# Nanobody mutants against a bacterial TfoX N-terminal domain-containing protein

The target is a bacterial TfoX N-terminal domain-containing protein: MPINEKLNDRVREALAELPHVEEKYMFGGVCYMVNDKMCVGVVGDQLMCRVGEENLEAVQERPGCEQMQMNGRPMKAYVLVSEQGMLTNSDFHFWIDTCLAFNPHAKAAAKRKAK

The starting nanobody, numbered sequentially along its chain: EVQLVESGGGLVQPGGSLTLSCAASGFTFSSYGMAWYRQAPGKKRELVAGIDVGGGGQYMDSVKGRFTISRDNAKNSVYLQMNSLRAEDTAVYYCAREFDPDGPFFFEVDSWGQGTLVTVSS

All structures and outcomes here are computed predictions, and none has been confirmed by experiment.

## F106→G

What happens when the binder's F106, a CDR3 residue resting on target F27, loses its side chain?

The mutant ranks worse than the starting design, which remains the reference. It cannot be placed reliably on the target, so the loop as it stands may depend on the ring or tolerate glycine's flexibility poorly.

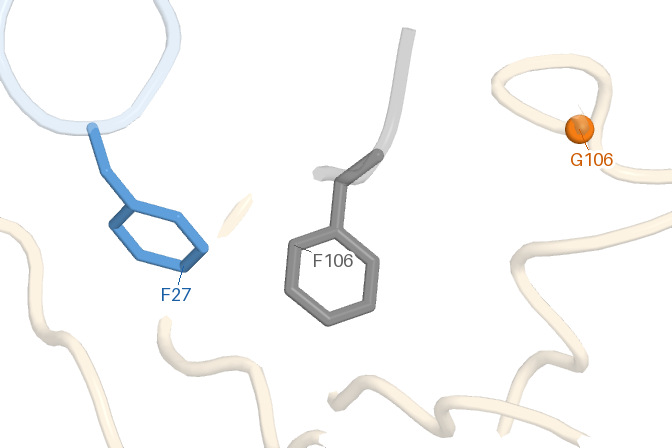
F106→G near target F27, overlaid on the reference pose, with the old side chain gray, the new residue orange and the target blue. The close-ups each come from a single predicted structure, whose polar contacts are dashed; only those that persist from model to model count as bonds in the text.

## F106→T

Can threonine stand in for that ring against target F27?

Binding is predicted to be worse, and no dependable pose emerges. Threonine is less flexible than glycine, so flexibility alone probably does not explain both losses.

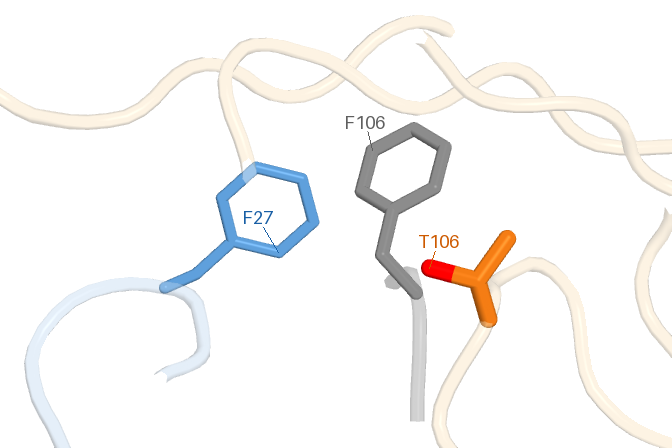
F106→T beside target F27.

## F106→G + F107→V

What if glycine replaces the ring on target F27 while neighboring F107, nestled against target M26, C31, M38 and Y78, shrinks to valine?

The pair is a predicted loss, with an uncertain placement. Removing both rings may leave this version of CDR3 too little to hold it in position.

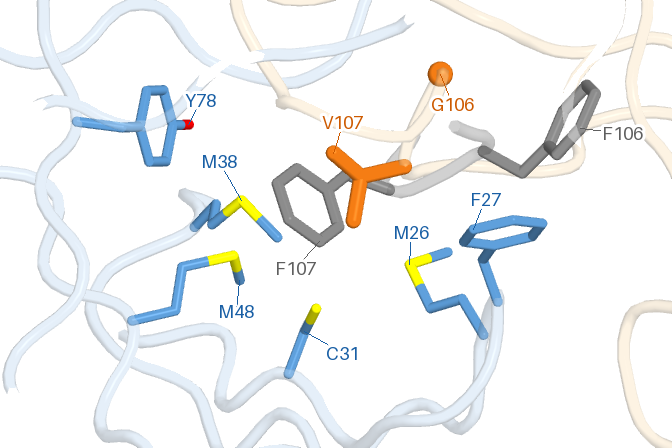
F106→G + F107→V with target M26, F27, C31, M38, M48 and Y78.

## V109→Y

How does tyrosine fare in place of CDR3's V109, which only grazes target A109?

By the model, this mutant is less likely to bind. Its contacts are unresolved, though a bulky ring may be hard to accommodate here.

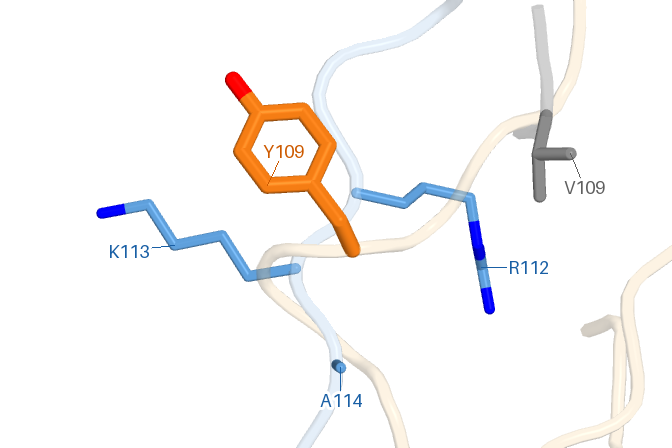
V109→Y overlaid on the reference pose, with target R112, K113 and A114.

## V109→I

And isoleucine at the same spot beside target A109?

It ranks about the same and is not kept. I109 skims target A109 and A110, while the binder's F99 picks up target K107 and its F107 reaches target M33. These extra contacts bring no clear benefit.

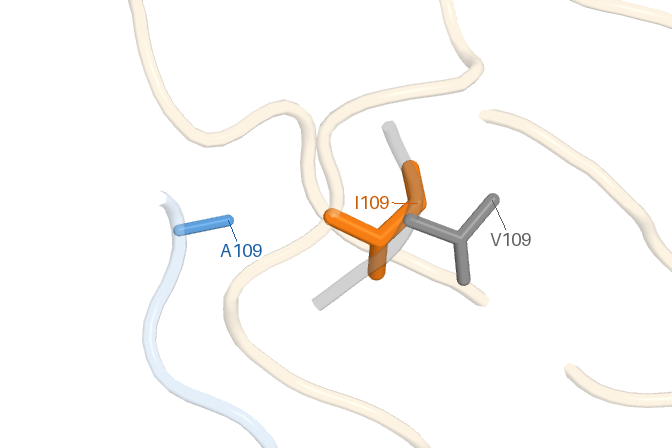
V109→I beside target A109.

## Q58→S + D102→P

CDR2's Q58 lies against target F27, and CDR3's D102 brushes target M75. What do serine and proline do there?

Together they rank worse, leaving the pose in doubt. Serine's shorter reach or proline's backbone constraint could be responsible.

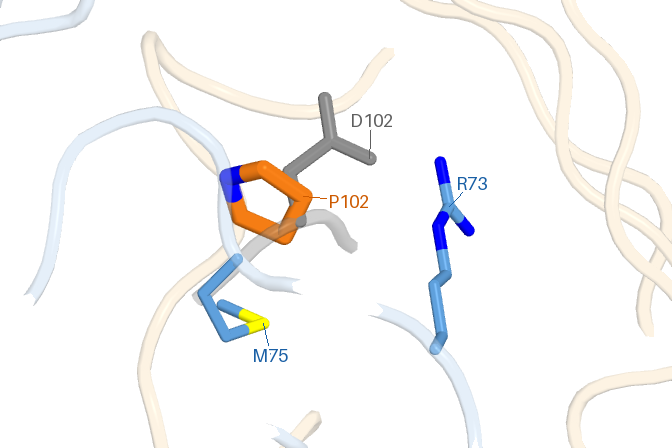
D102→P with target R73 and M75.

## Y59→K + P104→Y

What comes of lysine for CDR2's Y59, at the fringe of target F27, plus tyrosine for CDR3's P104, seated on target M68, M75 and Y78?

The mutant is predicted to bind worse and has no clear placement. Proline may shape the loop, but its removal cannot be separated from the added charge.

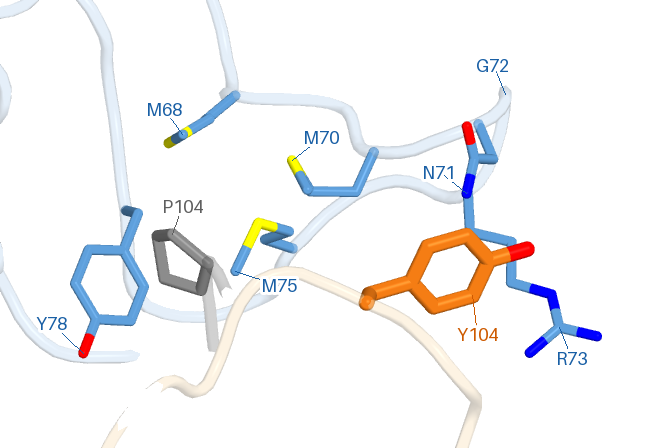
P104→Y overlaid on the reference pose, near target M68, M70, M75 and Y78.

## D110→S

Does it matter if CDR3's D110, in faint contact with target A110 and R112, becomes serine?

The result is a predicted loss with no trustworthy pose. Such light contacts explain little, though the aspartate might support the loop or attract nearby positive charge.

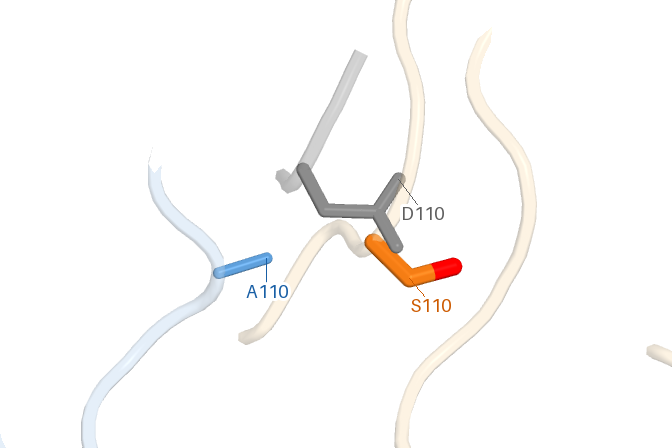
D110→S beside target A110.

## P104→L

How does leucine compare with the binder's P104 against target M68, M75 and Y78?

It ranks worse, and its position on the target is uncertain. Leucine is also nonpolar, which suggests that proline's compact shape or fixed backbone matters, consistent with the tyrosine mutant.

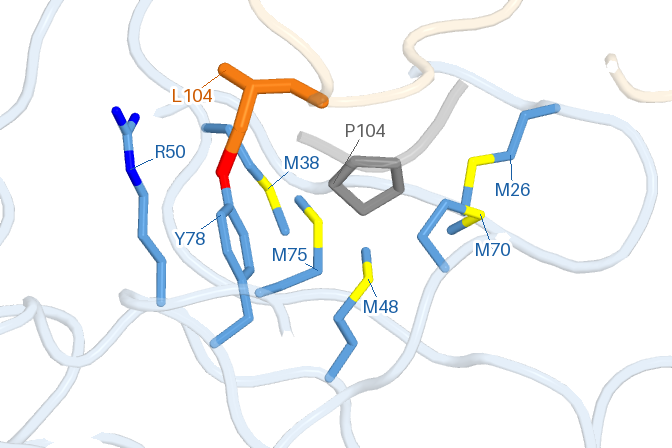
P104→L among target M26, M38, M48, R50, M70, M75 and Y78.

## D102→R

What does reversing the charge do at the binder's D102, which just reaches target M75?

The model finds binding less likely and offers no firm pose. Repulsion from nearby target R73 is one plausible cause.

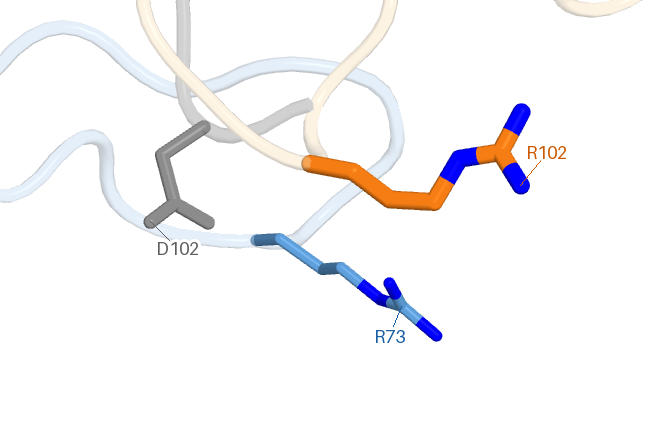
D102→R beside target R73.

## Y59→K + F107→S

What if lysine replaces the binder's Y59, on the edge of target F27, and serine replaces its F107, which covers target M26, C31, M38 and Y78?

Predicted binding is worse, with the interface unresolved. A small polar side chain probably suits that greasy patch poorly, although the lysine may also contribute.

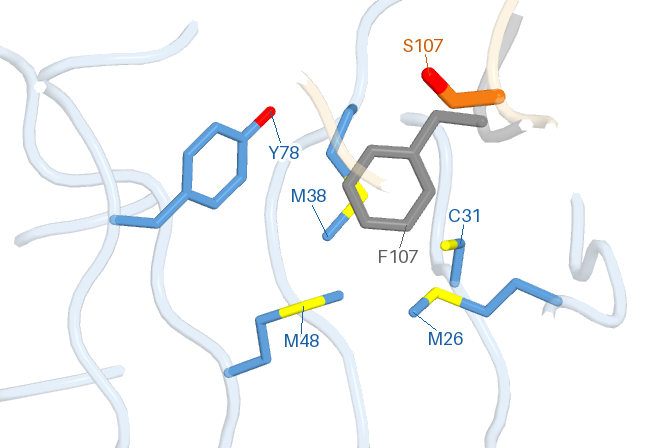
F107→S with target M26, C31, M38, M48 and Y78.

## F105→P + F107→V

CDR3's F105 leans on target M70, and its F107 on target M26, C31, M38 and Y78. How do proline and valine fare instead?

This mutant ranks far better and becomes the reference. P105 keeps the contact with target M70, while V107 sits on target M26, C31 and M33 and forms a backbone hydrogen bond to target K24. The binder's framework Y37 now packs against and hydrogen-bonds to that lysine too. Its P104 gains target C31, and its D52 loses a hydrogen bond to target N71.

Proline may stiffen the loop while valine, which favors an extended backbone, lets it approach the target's strand. Neither mutation is tested alone, so the credit belongs to the pair.

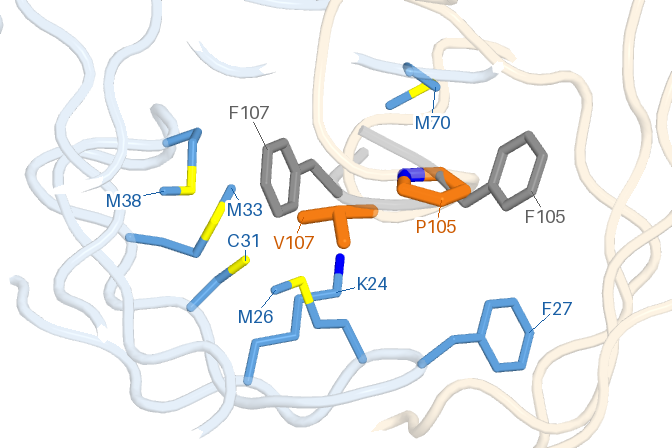
F105→P + F107→V with target K24, M26, F27, C31, M33, M38 and M70.

## G50→Y + S111→W

What happens when large rings replace CDR2's G50, scarcely touching target F27, and CDR3's S111, which has no consistent target contact?

A large predicted loss follows, and the pose becomes unreliable. Tyrosine may crowd target F27, or tryptophan may disturb the base of CDR3.

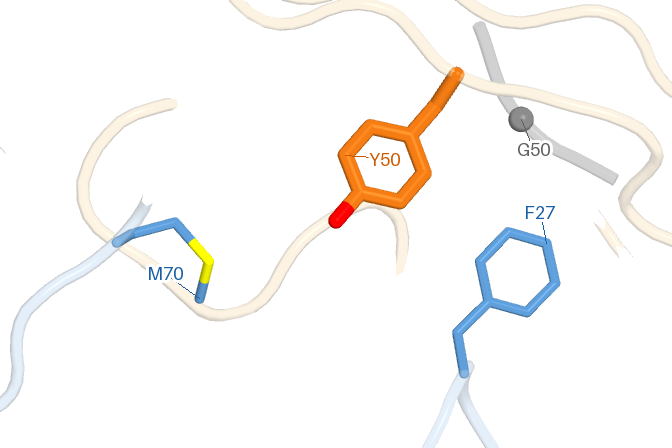
G50→Y with target F27 and M70.

## E108→D + D110→N

In CDR3, E108 now lies along target M33 and M38 and forms a salt bridge with target R50, while D110 grazes target A109 and A110. What do two conservative mutations do?

The mutant is far less likely to bind, by the model, and lacks a settled pose. Aspartate may be too short to preserve the bridge and packing, though losing D110's charge could also matter.

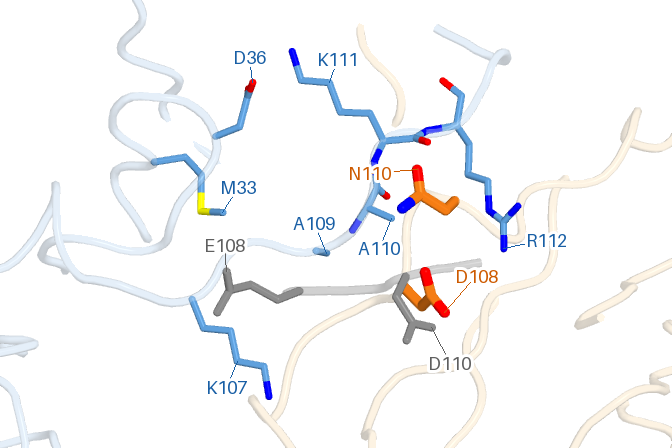
E108→D + D110→N overlaid on the reference pose, near target M33, D36, A109 and A110.

## D102→R + D110→Q

The binder's D102 now forms a salt bridge with target R73, and its D110 skims target A109 and A110. What if they become arginine and glutamine?

The pair ranks far worse, with no reliable placement. Swapping attraction to target R73 for repulsion is a likely factor, but each position has already shown a loss when mutated alone.

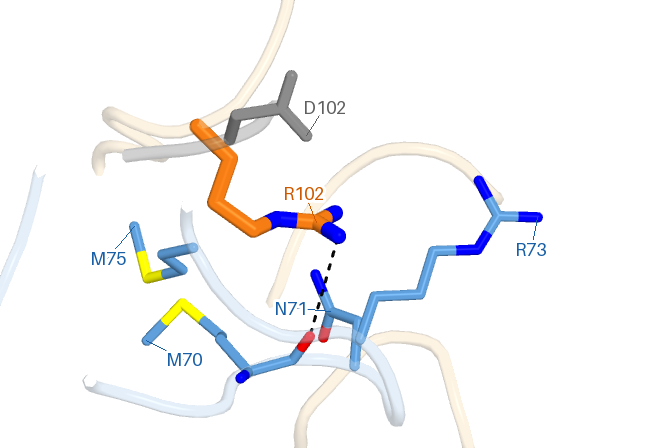
D102→R with target M70, N71, R73 and M75.

## Q58→Y + S111→A

What is the effect of tyrosine for the binder's Q58, which rests on target F27, with alanine for its S111, which has no regular partner on the target?

Predicted binding is essentially unchanged, so the reference stays. Y58 keeps the contact with target F27 and adds a hydrogen bond to target N71, while A111 remains unengaged. The new bond may merely replace one with water.

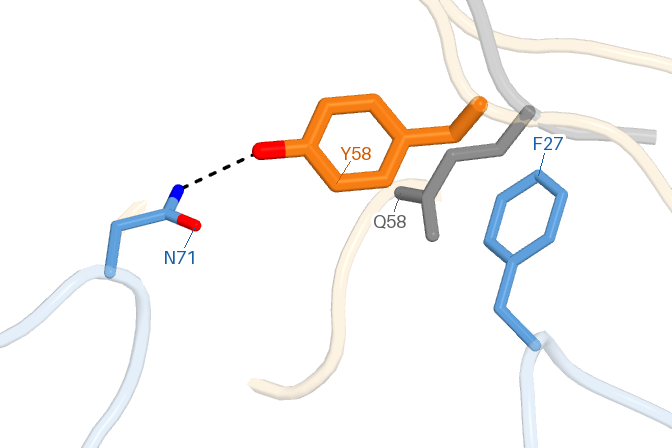
Q58→Y with target F27 and N71.

## D100→N + P105→N

How does CDR3 respond to asparagine at both D100, lightly touching target R50 and Y78, and P105, pressed against target M70?

The mutant is predicted to bind far worse, and its pose is doubtful. Losing proline's rigidity and nonpolar surface could explain this, but so might losing the charge.

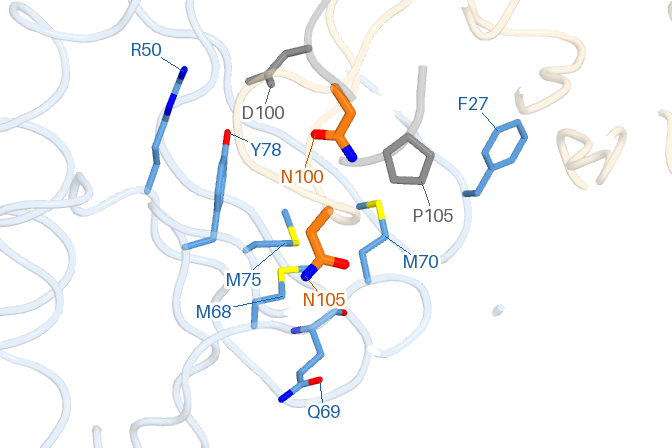
D100→N + P105→N overlaid on the reference pose, near target F27, R50, M70 and Y78.

## P101→L + V109→I

CDR3's P101 only brushes target R73, as its V109 does target A109. What do larger nonpolar side chains bring?

They give a predicted gain, and both enter the reference. L101 settles against target K107, while I109 still hardly meets target A109. Since V109→I alone made little difference earlier, leucine is the likelier contributor, perhaps by covering the lysine's hydrocarbon stem.

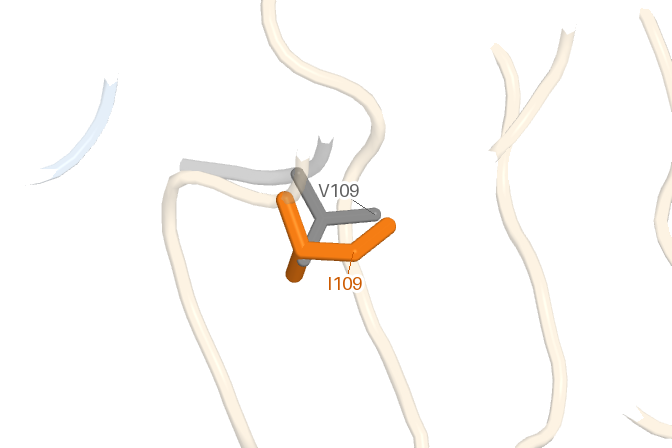
V109→I, with no target residue close enough to draw.

## F106→G

The binder's F106 still rests on target F27. What does glycine do here in the current reference?

This time it ranks better and is kept. G106 hardly touches target F27, but the binder's P105 now packs there. Its L47 also gains target M26, and its D52 regains the hydrogen bond to target N71.

Glycine may let the remodelled loop settle closer, with proline taking over the ring's contact. F106→G + F107→V was a predicted loss without L101, P105 and I109, so valine alone does not account for the reversal.

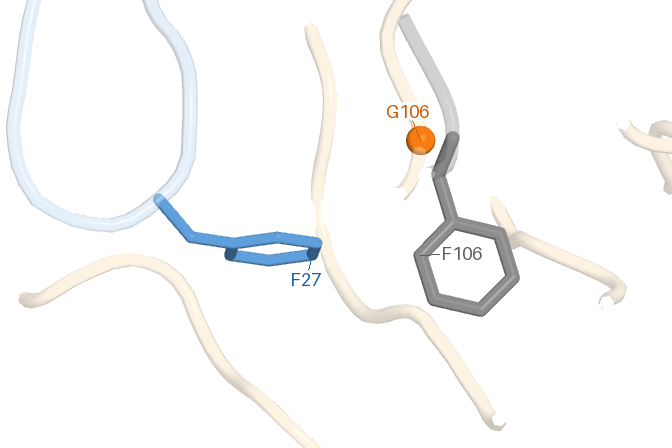
F106→G beside target F27.

## The resulting design

Which design ranks best overall?

It carries P101→L + F105→P + F106→G + F107→V + V109→I, all in CDR3. It ranks far better than the start, and its interface is modelled with confidence.

Its sequence is: EVQLVESGGGLVQPGGSLTLSCAASGFTFSSYGMAWYRQAPGKKRELVAGIDVGGGGQYMDSVKGRFTISRDNAKNSVYLQMNSLRAEDTAVYYCAREFDLDGPPGVEIDSWGQGTLVTVSS

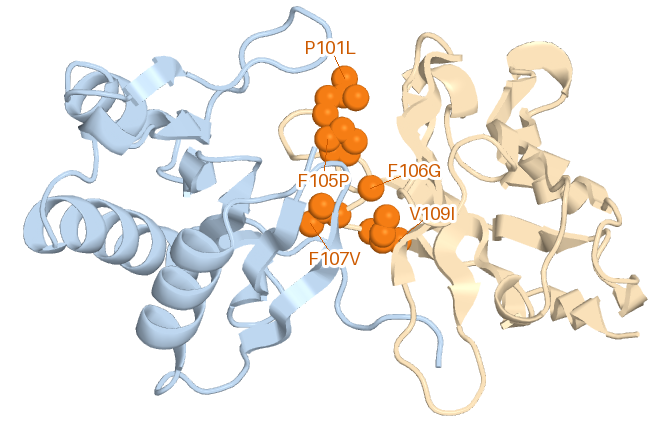
The final complex, with the target pale blue, the binder pale orange and side chains that differ from the start as orange spheres.

## What does this target want from a binder?

The predictions favor a compact, nonpolar CDR3 tip on the target's methionine-rich surface. The binder's P104 covers target M26, M38, M48 and Y78, and its P105 meets target F27 and M70. Its V107 sits on target M26, C31 and M33, with a backbone hydrogen bond to target K24. Glycine at binder position 106 is favored only in the remodelled loop.

Larger side chains flank the tip: the binder's L47, Q58 and M60 gather around target F27, its F99 covers target K107 to A109, and its L101 is a likely help. Polar groups complete the modelled interface, with hydrogen bonds from binder Y37 to target K24, binder K44 to the backbone of target E23, and binder D52 to target N71. Acidic residues appear worth keeping at binder E108, which pairs with target R50, at D102, which bonds to the backbone of target K76 and A77, and at D110.

On the binder, the predictions argue against arginine at 102, larger residues at 104, tyrosine at 109 and serine at 110. Serine at 107, aspartate at 108, asparagine at 100 or 105 and large rings at 50 or 111 are also suspect, though that evidence comes only from paired mutations.